Tuning a nanobody against an isochorismatase-like domain

The residue to know here is a target glutamate, sitting in a loop beside a hydrophobic patch on the neighboring helices. The target is a eukaryotic isochorismatase-like domain-containing protein, and the binder is a 124-residue nanobody. Every structure and binding verdict below comes from computation, with no experiment behind it.

Target sequence: MLRSIGRLTPETTAFFVCDIQSKFAPHIHQFKNVILATNHMMNVCNELKIPIIVTEQYPKGLGHTVSELDVSKHSVFEKTKFSMFVPEVEKKLKELNTKSIVISGIESHVCVQQTSLDLLEKGYEVHLLEDAISSQFPNDRKVAIERVRQSGGFITTTSSVMLELVKDASHPNFKNVSKTLKQFQDERAQLPSSL

Starting nanobody: QVQLVESGGGLVQAGGSLRLSCAASERTDDIDAMGWFRQAPGKEREFVAAIAFLLERTDYADSVKGRFTISRDNNKNTISLQMNSLKPEDTAVYYCAARGIDAKGSGRKRFNHWGQGTQVTVSS

In silico complex, binder last:
Amino acid sequence: MLRSIGRLTPETTAFFVCDIQSKFAPHIHQFKNVILATNHMMNVCNELKIPIIVTEQYPKGLGHTVSELDVSKHSVFEKTKFSMFVPEVEKKLKELNTKSIVISGIESHVCVQQTSLDLLEKGYEVHLLEDAISSQFPNDRKVAIERVRQSGGFITTTSSVMLELVKDASHPNFKNVSKTLKQFQDERAQLPSSL
Amino acid sequence: QVQLVESGGGLVQAGGSLRLSCAASERTDDIDAMGWFRQAPGKEREFVAAIAFLLERTDYADSVKGRFTISRDNNKNTISLQMNSLKPEDTAVYYCAARGIDAKGSGRKRFNHWGQGTQVTVSS
């Protein structure tokens, strides 16, 4: 039986931004790190024309996506199901002919985990950005990552995915992607701690 | 509701500088960004600059990049706009704005709280 290595290409990749909402700010471990990595990953996705799908959990009670993330040009779906894999999102993925999903957001052990398991069960490849997901408590994040790994998900980092998508320094977009990566690294160094 | 009070407008010669300030009411836990918009006579209101509160990330209209700097006071609900190398084209009423966390939409159009505006006039 042939095992997938999980290589990403822009043409069949979508980026999921899970519930990064303003009312979570005081409660999520390293929330600033989640936002920063997600923002720079979104910038690379825009550069490479990779679709971005955003969900908001019950925004009437939990607020909308944080101002740091510009979602104005992307599909935003409101939900009460914990998984992002609602019928509207599944329909969008089929329209886009998506094969692989890169995931960021919160909470790692609830919405992110349930989304990952739903996608894996439906035959999608899942790539978790471990430096762009979190929960209120660090151990819930840690166990969620292992749970998704045990189910066949790929655990990766934002910088690894950025460079994998361009593959080569001669790529037409490499200069802009490299600039985004430099900005991400510089800004990450200014945060008091990291994931 | 959030109340926004602008100050610092006035008349200045081209090439000069002005600093605008905007203070938000002390009960600002329901906003996550503030910014500046401007409206010249006979034109639509346009975005100038904004700062998002969690990461203090800034955004600027192309027409003001490199000349204008938005900043936030660490211990106050106050933002400032330092405007350098002013041009006659910068003449407008400048409005402070804030984004409520309950605002629909995204990006530059999500600002839903507005100040009264302050006049900036740049003479040639």

Numbering runs straight along each chain, with no antibody scheme. The glutamate is E68. In the starting model, binder L54 and L55 in CDR2 hydrogen bond to it through their backbones, while binder R57 forms a salt bridge with target E187. Binder D32 in CDR1 and R99 in CDR3 hydrogen bond to target S67, and binder I101 pairs backbone to backbone with target H64. Changes are always in the binder, and the residues they touch are the target's unless I say otherwise. Each mutant is built on the current lead, the best design so far, and compared with it.

The first mutant is L54N/L55K. In CDR2, L54 rests against A25 and F31, and L55 against K32, I35, L36 and E68. The pair of changes is expected to lower affinity sharply. The model cannot place this mutant with confidence, so there are no new contacts to read. Putting an amide and a charge against a largely greasy surface is a plausible cause, though the two effects can't be separated.

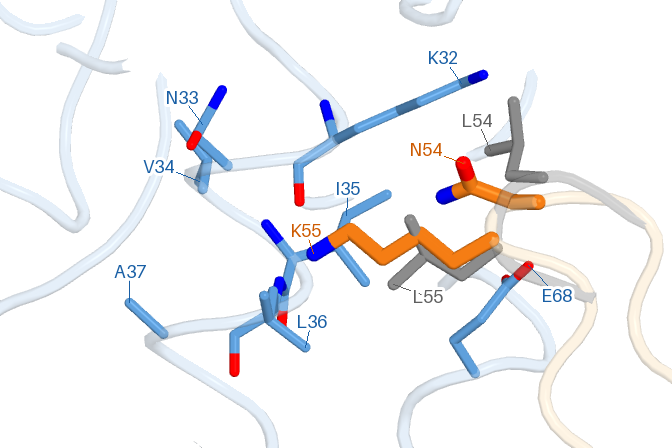
L54N/L55K laid onto the earlier design's pose near target K32, I35, L36 and E68, with old side chains in gray, new ones in orange and target residues in blue. Throughout, dashed lines are the polar contacts of just the one model drawn; a bond that most other predictions lack is treated as absent in the text.

Next is L54F alone, replacing the leucine that meets A25 and F31. Relative to the starting design, it improves predicted binding and becomes the current lead. The ring keeps F31, gives up A25 and reaches S22, P26, I35, V66 and E68, with the backbone bond to E68 intact. Binder K104 also gains a salt bridge with E78. The likely explanation is that leucine leaves room in a hydrophobic pocket that phenylalanine fills better.

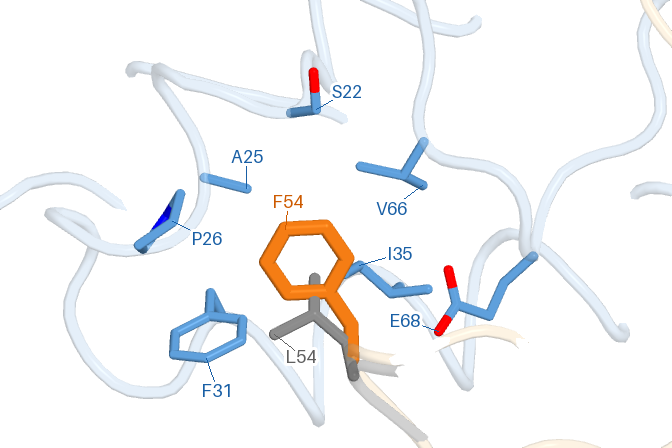
L54F among target S22, A25, P26, F31, I35, V66 and E68.

F54W enlarges that ring, which lies between S22, P26, F31, I35, V66 and E68. The modeled interaction loses strength against the current lead. Tryptophan picks up A25 and K32 but leaves S22, and over in CDR3 both the I101 backbone bond to H64 and the K104 salt bridge disappear. I suspect the bigger ring fits only by nudging the binder, at a cost elsewhere.

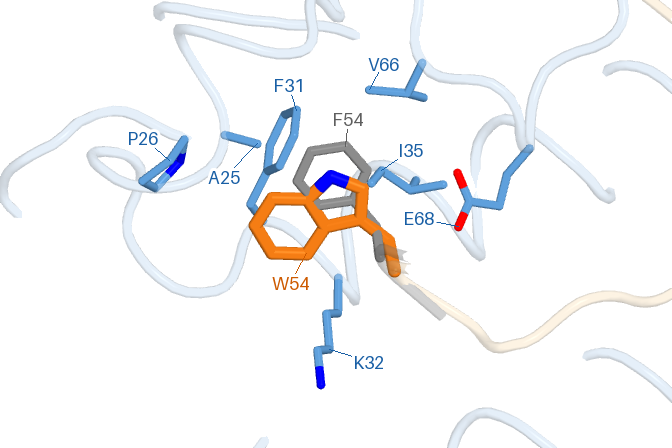
F54W with target A25, P26, F31, K32, I35, V66 and E68.

F54Y/R99H adds a hydroxyl to the same phenylalanine and replaces the CDR3 arginine that bonds to S67 and the T65 backbone. When this pair is modeled, the complex is destabilized, so F54 stays. Tyrosine bonds to the S22 backbone but loses P26 and F31. Histidine keeps only the S67 bond, while binder R110 takes over at T65. Lost packing may outweigh the new bond here, but neither change is tested alone.

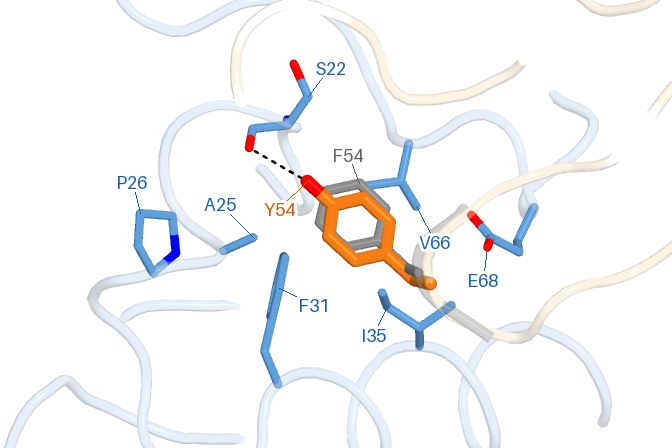
F54Y with target S22, A25, P26, F31, I35, V66 and E68.

F54S/R57Q/K104Q replaces the pocket ring, the CDR2 arginine that engages N39 and E187, and the CDR3 lysine that touches H64 and pairs with E78. The predicted hold on the target is much looser. Serine retains just the backbone bond to E68, Q57 merely leans on E68, and Q104 finds no lasting partner. The binder shifts and I101 loses its bond to H64. Emptying the pocket while removing both salt bridges probably takes away too much support.

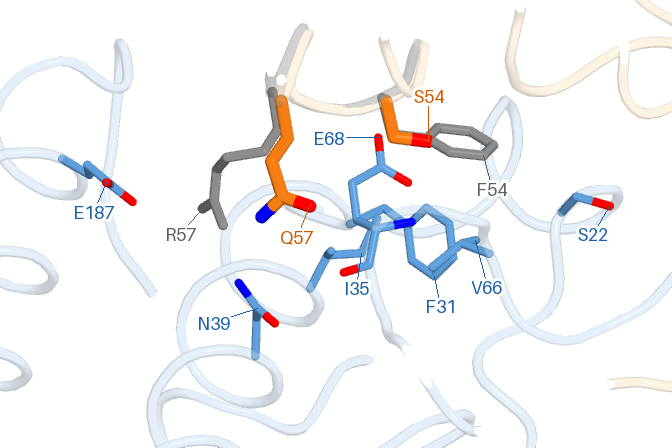
F54S and R57Q with target S22, F31, I35, N39, V66, E68 and E187.

Now take A52L/F54Y/D102Y. In CDR2, A52 sits against S67 and E68 and F54 occupies the pocket, while D102 in CDR3 only grazes H64. This combination is expected to raise affinity, and it becomes the current lead. L52 covers the same partners with a larger side chain, and Y54 bonds to the S22 backbone while contacting A25, I35, V66 and E68. Y102 lies across K60, G61 and G63 and makes a backbone bond to H64. Binder D30 gains a salt bridge with K23, though R99 and S106 lose some hydrogen bonds.

Glycines leave backbone exposed for a flat ring to lie on, which makes Y102 an attractive explanation. Still, the credit belongs to the three changes together.

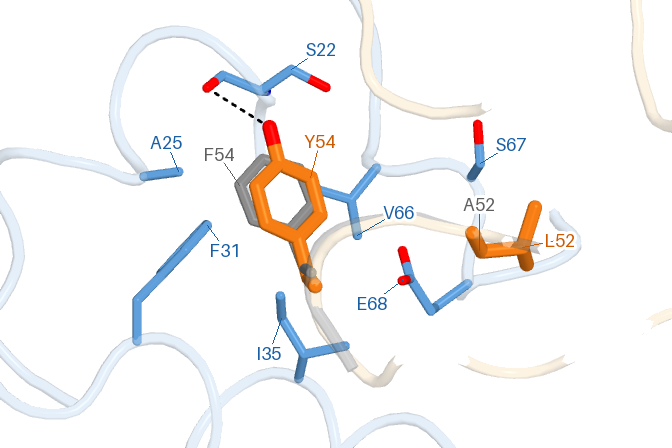
A52L and F54Y with target S22, A25, F31, I35, V66, S67 and E68.

L52F/L55F/Y102M alters the leucine over S67 and E68, the leucine against K32, I35 and L36, and the tyrosine on the glycine-rich stretch. It greatly reduces predicted binding, and no reliable placement emerges. The new side chains are all hydrophobic, so shape is my guess: the CDR2 rings may crowd the interface, and methionine lacks tyrosine's flat face.

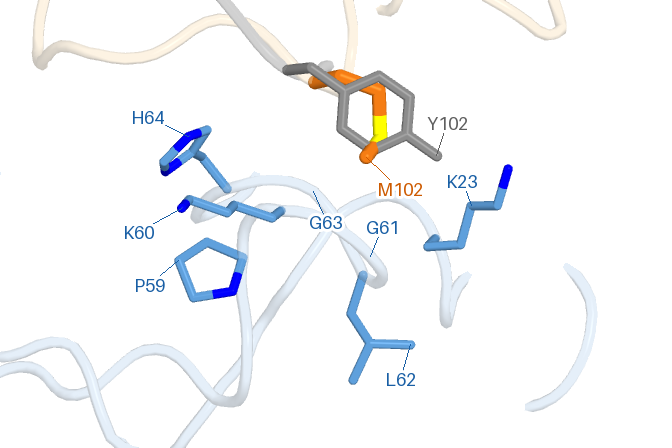
Y102M near target K60, G61, L62, G63 and H64.

K104R changes a CDR3 lysine that, in this lead, only brushes H64 and E78. The computed interaction keeps about the same strength, and the lysine stays. Arginine forms salt bridges with E56 and E78 and rests against H64, which looks like progress. Perhaps exposed charge pairs gain little over contact with water, but the contacts alone don't explain the tie.

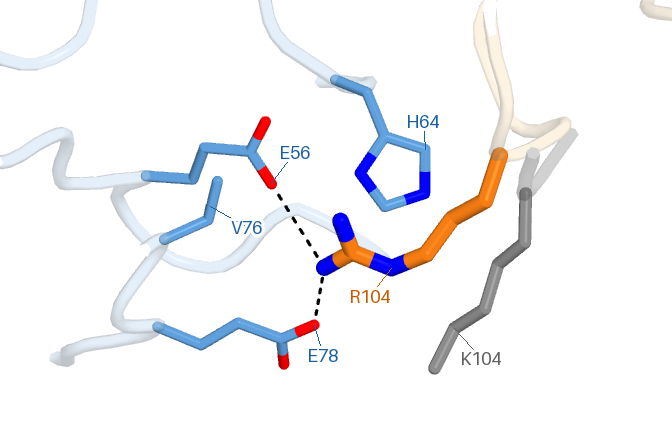
K104R with target E56, H64, V76 and E78.

L55I/R57F swaps the leucine on K32, I35, L36 and E68 for its isomer and replaces the arginine bonded to N39 and E187. In the model, the complex is strongly destabilized. I55 keeps all of leucine's partners, whereas F57 loses both polar links and only touches L36. That points toward the missing arginine, although isoleucine's branching close to the backbone could also hurt.

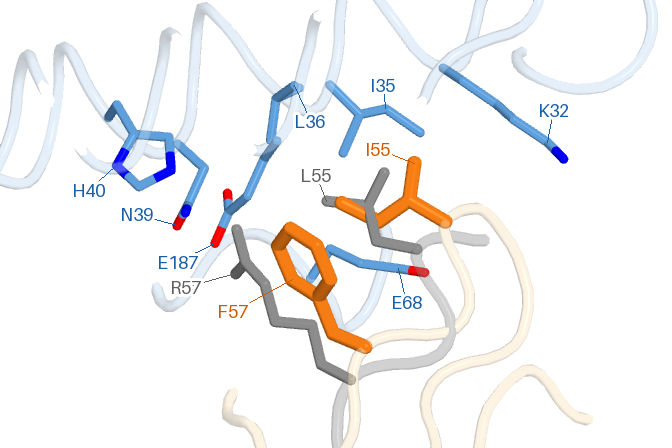
L55I and R57F with target K32, I35, L36, N39, E68 and E187.

R99V shortens the CDR3 arginine that lies against S67 and hydrogen bonds to it. The predicted grip is neither tighter nor looser, and the lead is unchanged. Valine hardly reaches S67, and binder S106 settles against S72. Apparently the arginine's contact is dispensable, perhaps because binder D32 also holds S67.

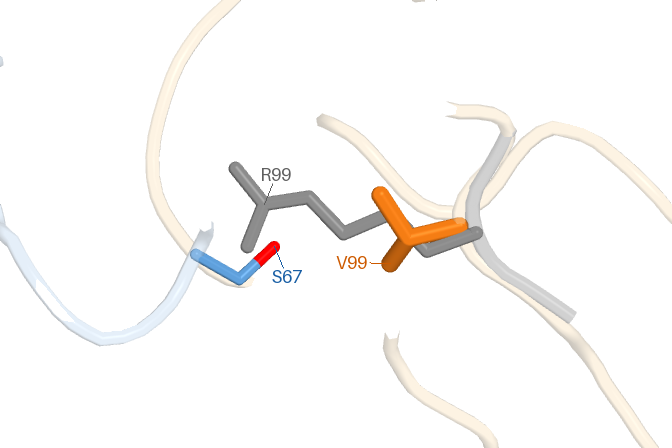
R99V beside target S67.

Y102Q replaces the ring covering K60, G61 and G63, at the position whose backbone bonds to H64. It is expected to lower affinity. Glutamine finds a hydrogen bond to the K60 backbone but gives up both the packing and the H64 bond. Since this is a single change, it is good evidence that the tyrosine contributes, probably by offering a broad face and holding its backbone in place.

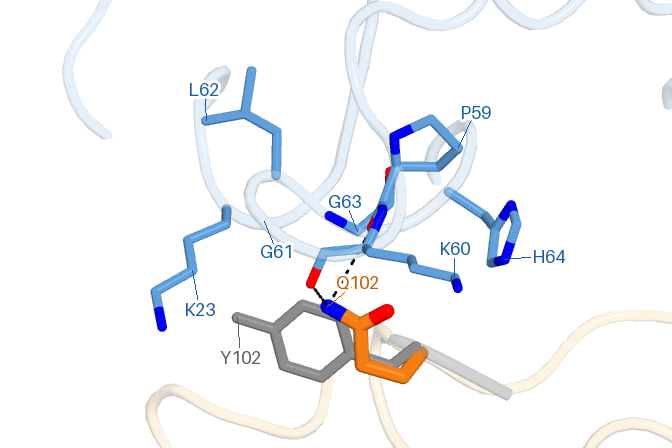
Y102Q near target K60, G61, G63 and H64.

Y102S/S106H changes that same tyrosine along with a CDR3 serine that just skims S72. Predicted binding drops a long way. S102 is left with a faint touch on H64, H106 only skirts L69 through S72, and the salt bridge from binder D30 to K23 is lost. This fits the need for a ring at 102, though the histidine may share the blame.

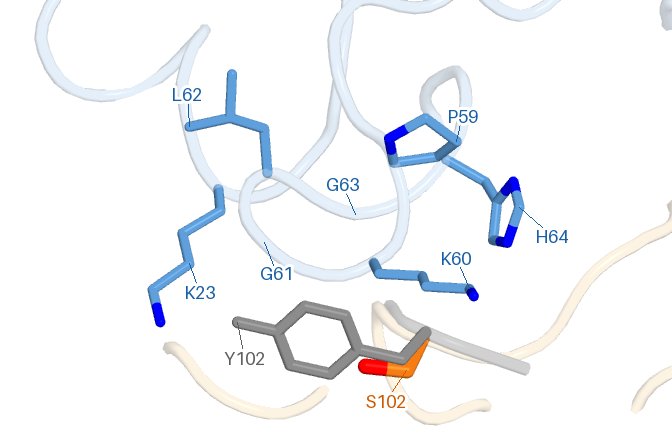
Y102S near target K60, G61, G63 and H64.

D32H/A103Q/S106L involves the CDR1 aspartate that bonds to S22 and to both the side chain and backbone of S67, plus CDR3 residues in glancing contact with H64 and S72. The modeled interaction loses a great deal of strength. H32 still bonds to S22 and S67 but drops the backbone bond, binder R99 no longer lies against S67, and Q103 and L106 stay peripheral. A compact carboxylate may suit the S67 backbone better, but such small contact changes don't fully explain so large a loss.

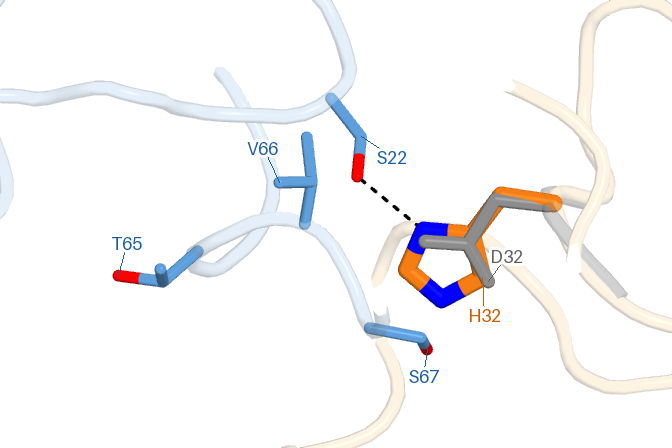
D32H with target S22, T65, V66 and S67.

R99Y puts a ring in place of the arginine that touches and bonds to S67. The modeled complex is destabilized. Tyrosine reproduces both contacts, but binder D32 loses its bond to the S67 backbone, and Y102 trades its H64 backbone bond for a bond to G61. Given that valine is tolerated here, the trouble is probably a bulky ring disturbing its neighbors.

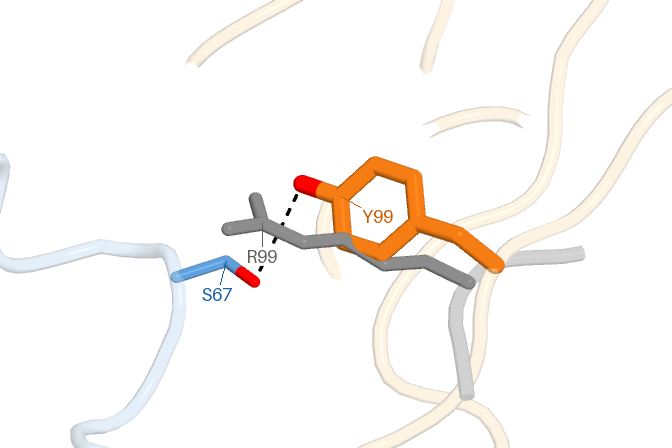
R99Y beside target S67.

D30M/L52Y/L55D replaces the CDR1 aspartate paired with K23, the leucine over S67 and E68, and the leucine against K32, I35, L36 and E68. The predicted hold is far looser, with no trustworthy bound arrangement. Each change is suspect: methionine cannot make the salt bridge, tyrosine may crowd position 52, and D55 would put a negative charge by hydrophobic side chains and E68.

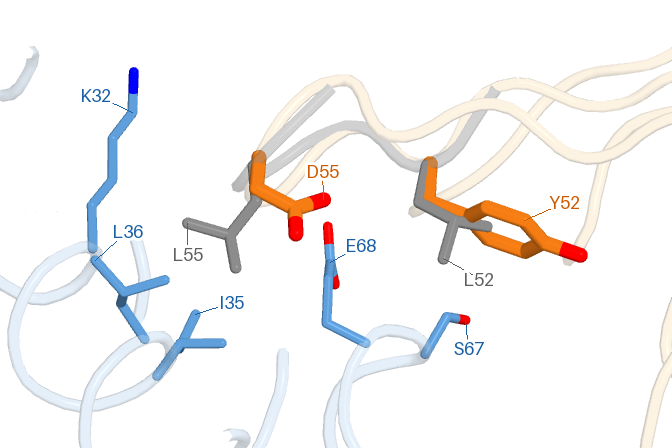
L52Y and L55D laid onto the earlier design's pose, near target K32, I35, L36, S67 and E68.

F53L/R99H changes a CDR2 phenylalanine with only a marginal touch on E68, and again the arginine at S67. The pair is expected to raise affinity and becomes the current lead. L53 remains marginal, H99 keeps the S67 hydrogen bond, and binder R110 now lies against S67. These contacts don't really account for the gain, which could involve how the loops settle. R99H also appears in the weaker F54Y/R99H mutant, so its value may depend on its surroundings.

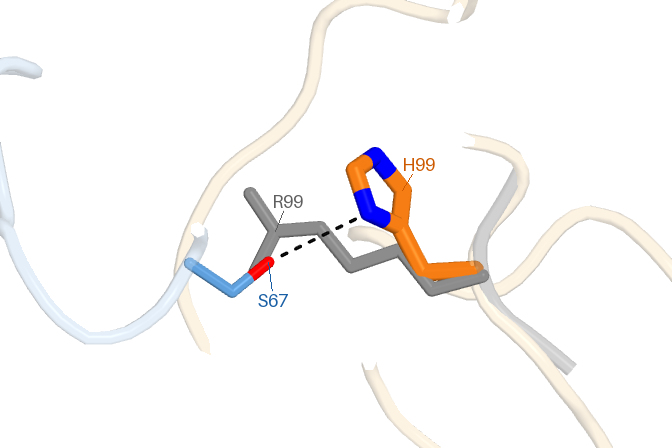
R99H beside target S67.

L53N/Y54V replaces that marginal leucine and the tyrosine that bonds to S22 and contacts A25, I35, V66 and E68. Relative to the current lead, it reduces predicted binding. N53 is still scarcely involved, and valine keeps the E68 backbone bond but lies only against K32 and I35. Binder D29 gains a salt bridge with K23, which does not make up the difference. An underfilled pocket is the likeliest reason.

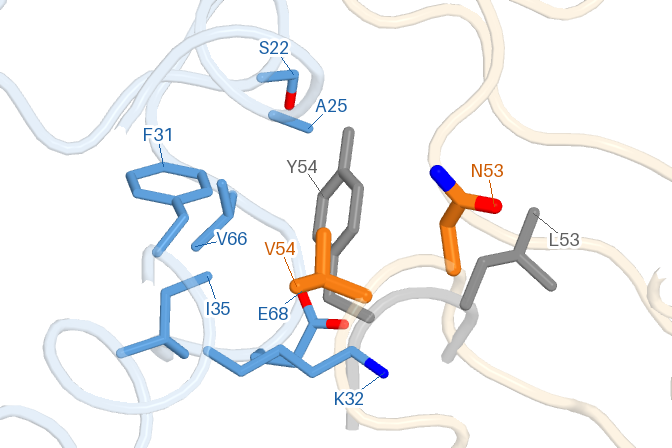
L53N and Y54V with target S22, A25, F31, K32, I35, V66 and E68.

The best design overall is therefore the F53L/R99H mutant, which carries A52L/F53L/L54Y/R99H/D102Y relative to the start. It is predicted to bind far better than the starting nanobody, with a confidently modeled interface.

Final nanobody: QVQLVESGGGLVQAGGSLRLSCAASERTDDIDAMGWFRQAPGKEREFVAAILLYLERTDYADSVKGRFTISRDNNKNTISLQMNSLKPEDTAVYYCAAHGIYAKGSGRKRFNHWGQGTQVTVSS

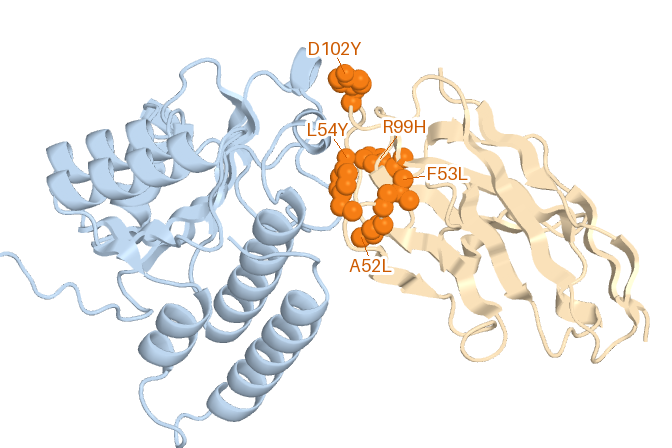
The whole final complex, with the target in pale blue, the binder in pale orange and the side chains that differ from the start as orange spheres.

So what does this target want? The predictions favor phenylalanine or tyrosine at binder position 54, in the pocket by target S22, I35 and V66, and tyrosine at 102 over target K60, G61 and G63. These positions have the clearest single-change evidence. They also favor keeping binder L55 against I35 and L36, R57 reaching N39 and E187, and D32 at S22 and S67, although those are only tested alongside other changes. Leucine at 52 and histidine at 99 fit the best design, and 104 accepts lysine or arginine.

The predictions argue against tryptophan or a small side chain at 54, glutamine or serine at 102, and tyrosine at 99, and more tentatively against rings at 52 or charges at 55. Above all, they favor preserving the backbone bonds from CDR2 to target E68 and from CDR3 to target H64, since several mutants that add a contact while breaking an H64 bond come out behind.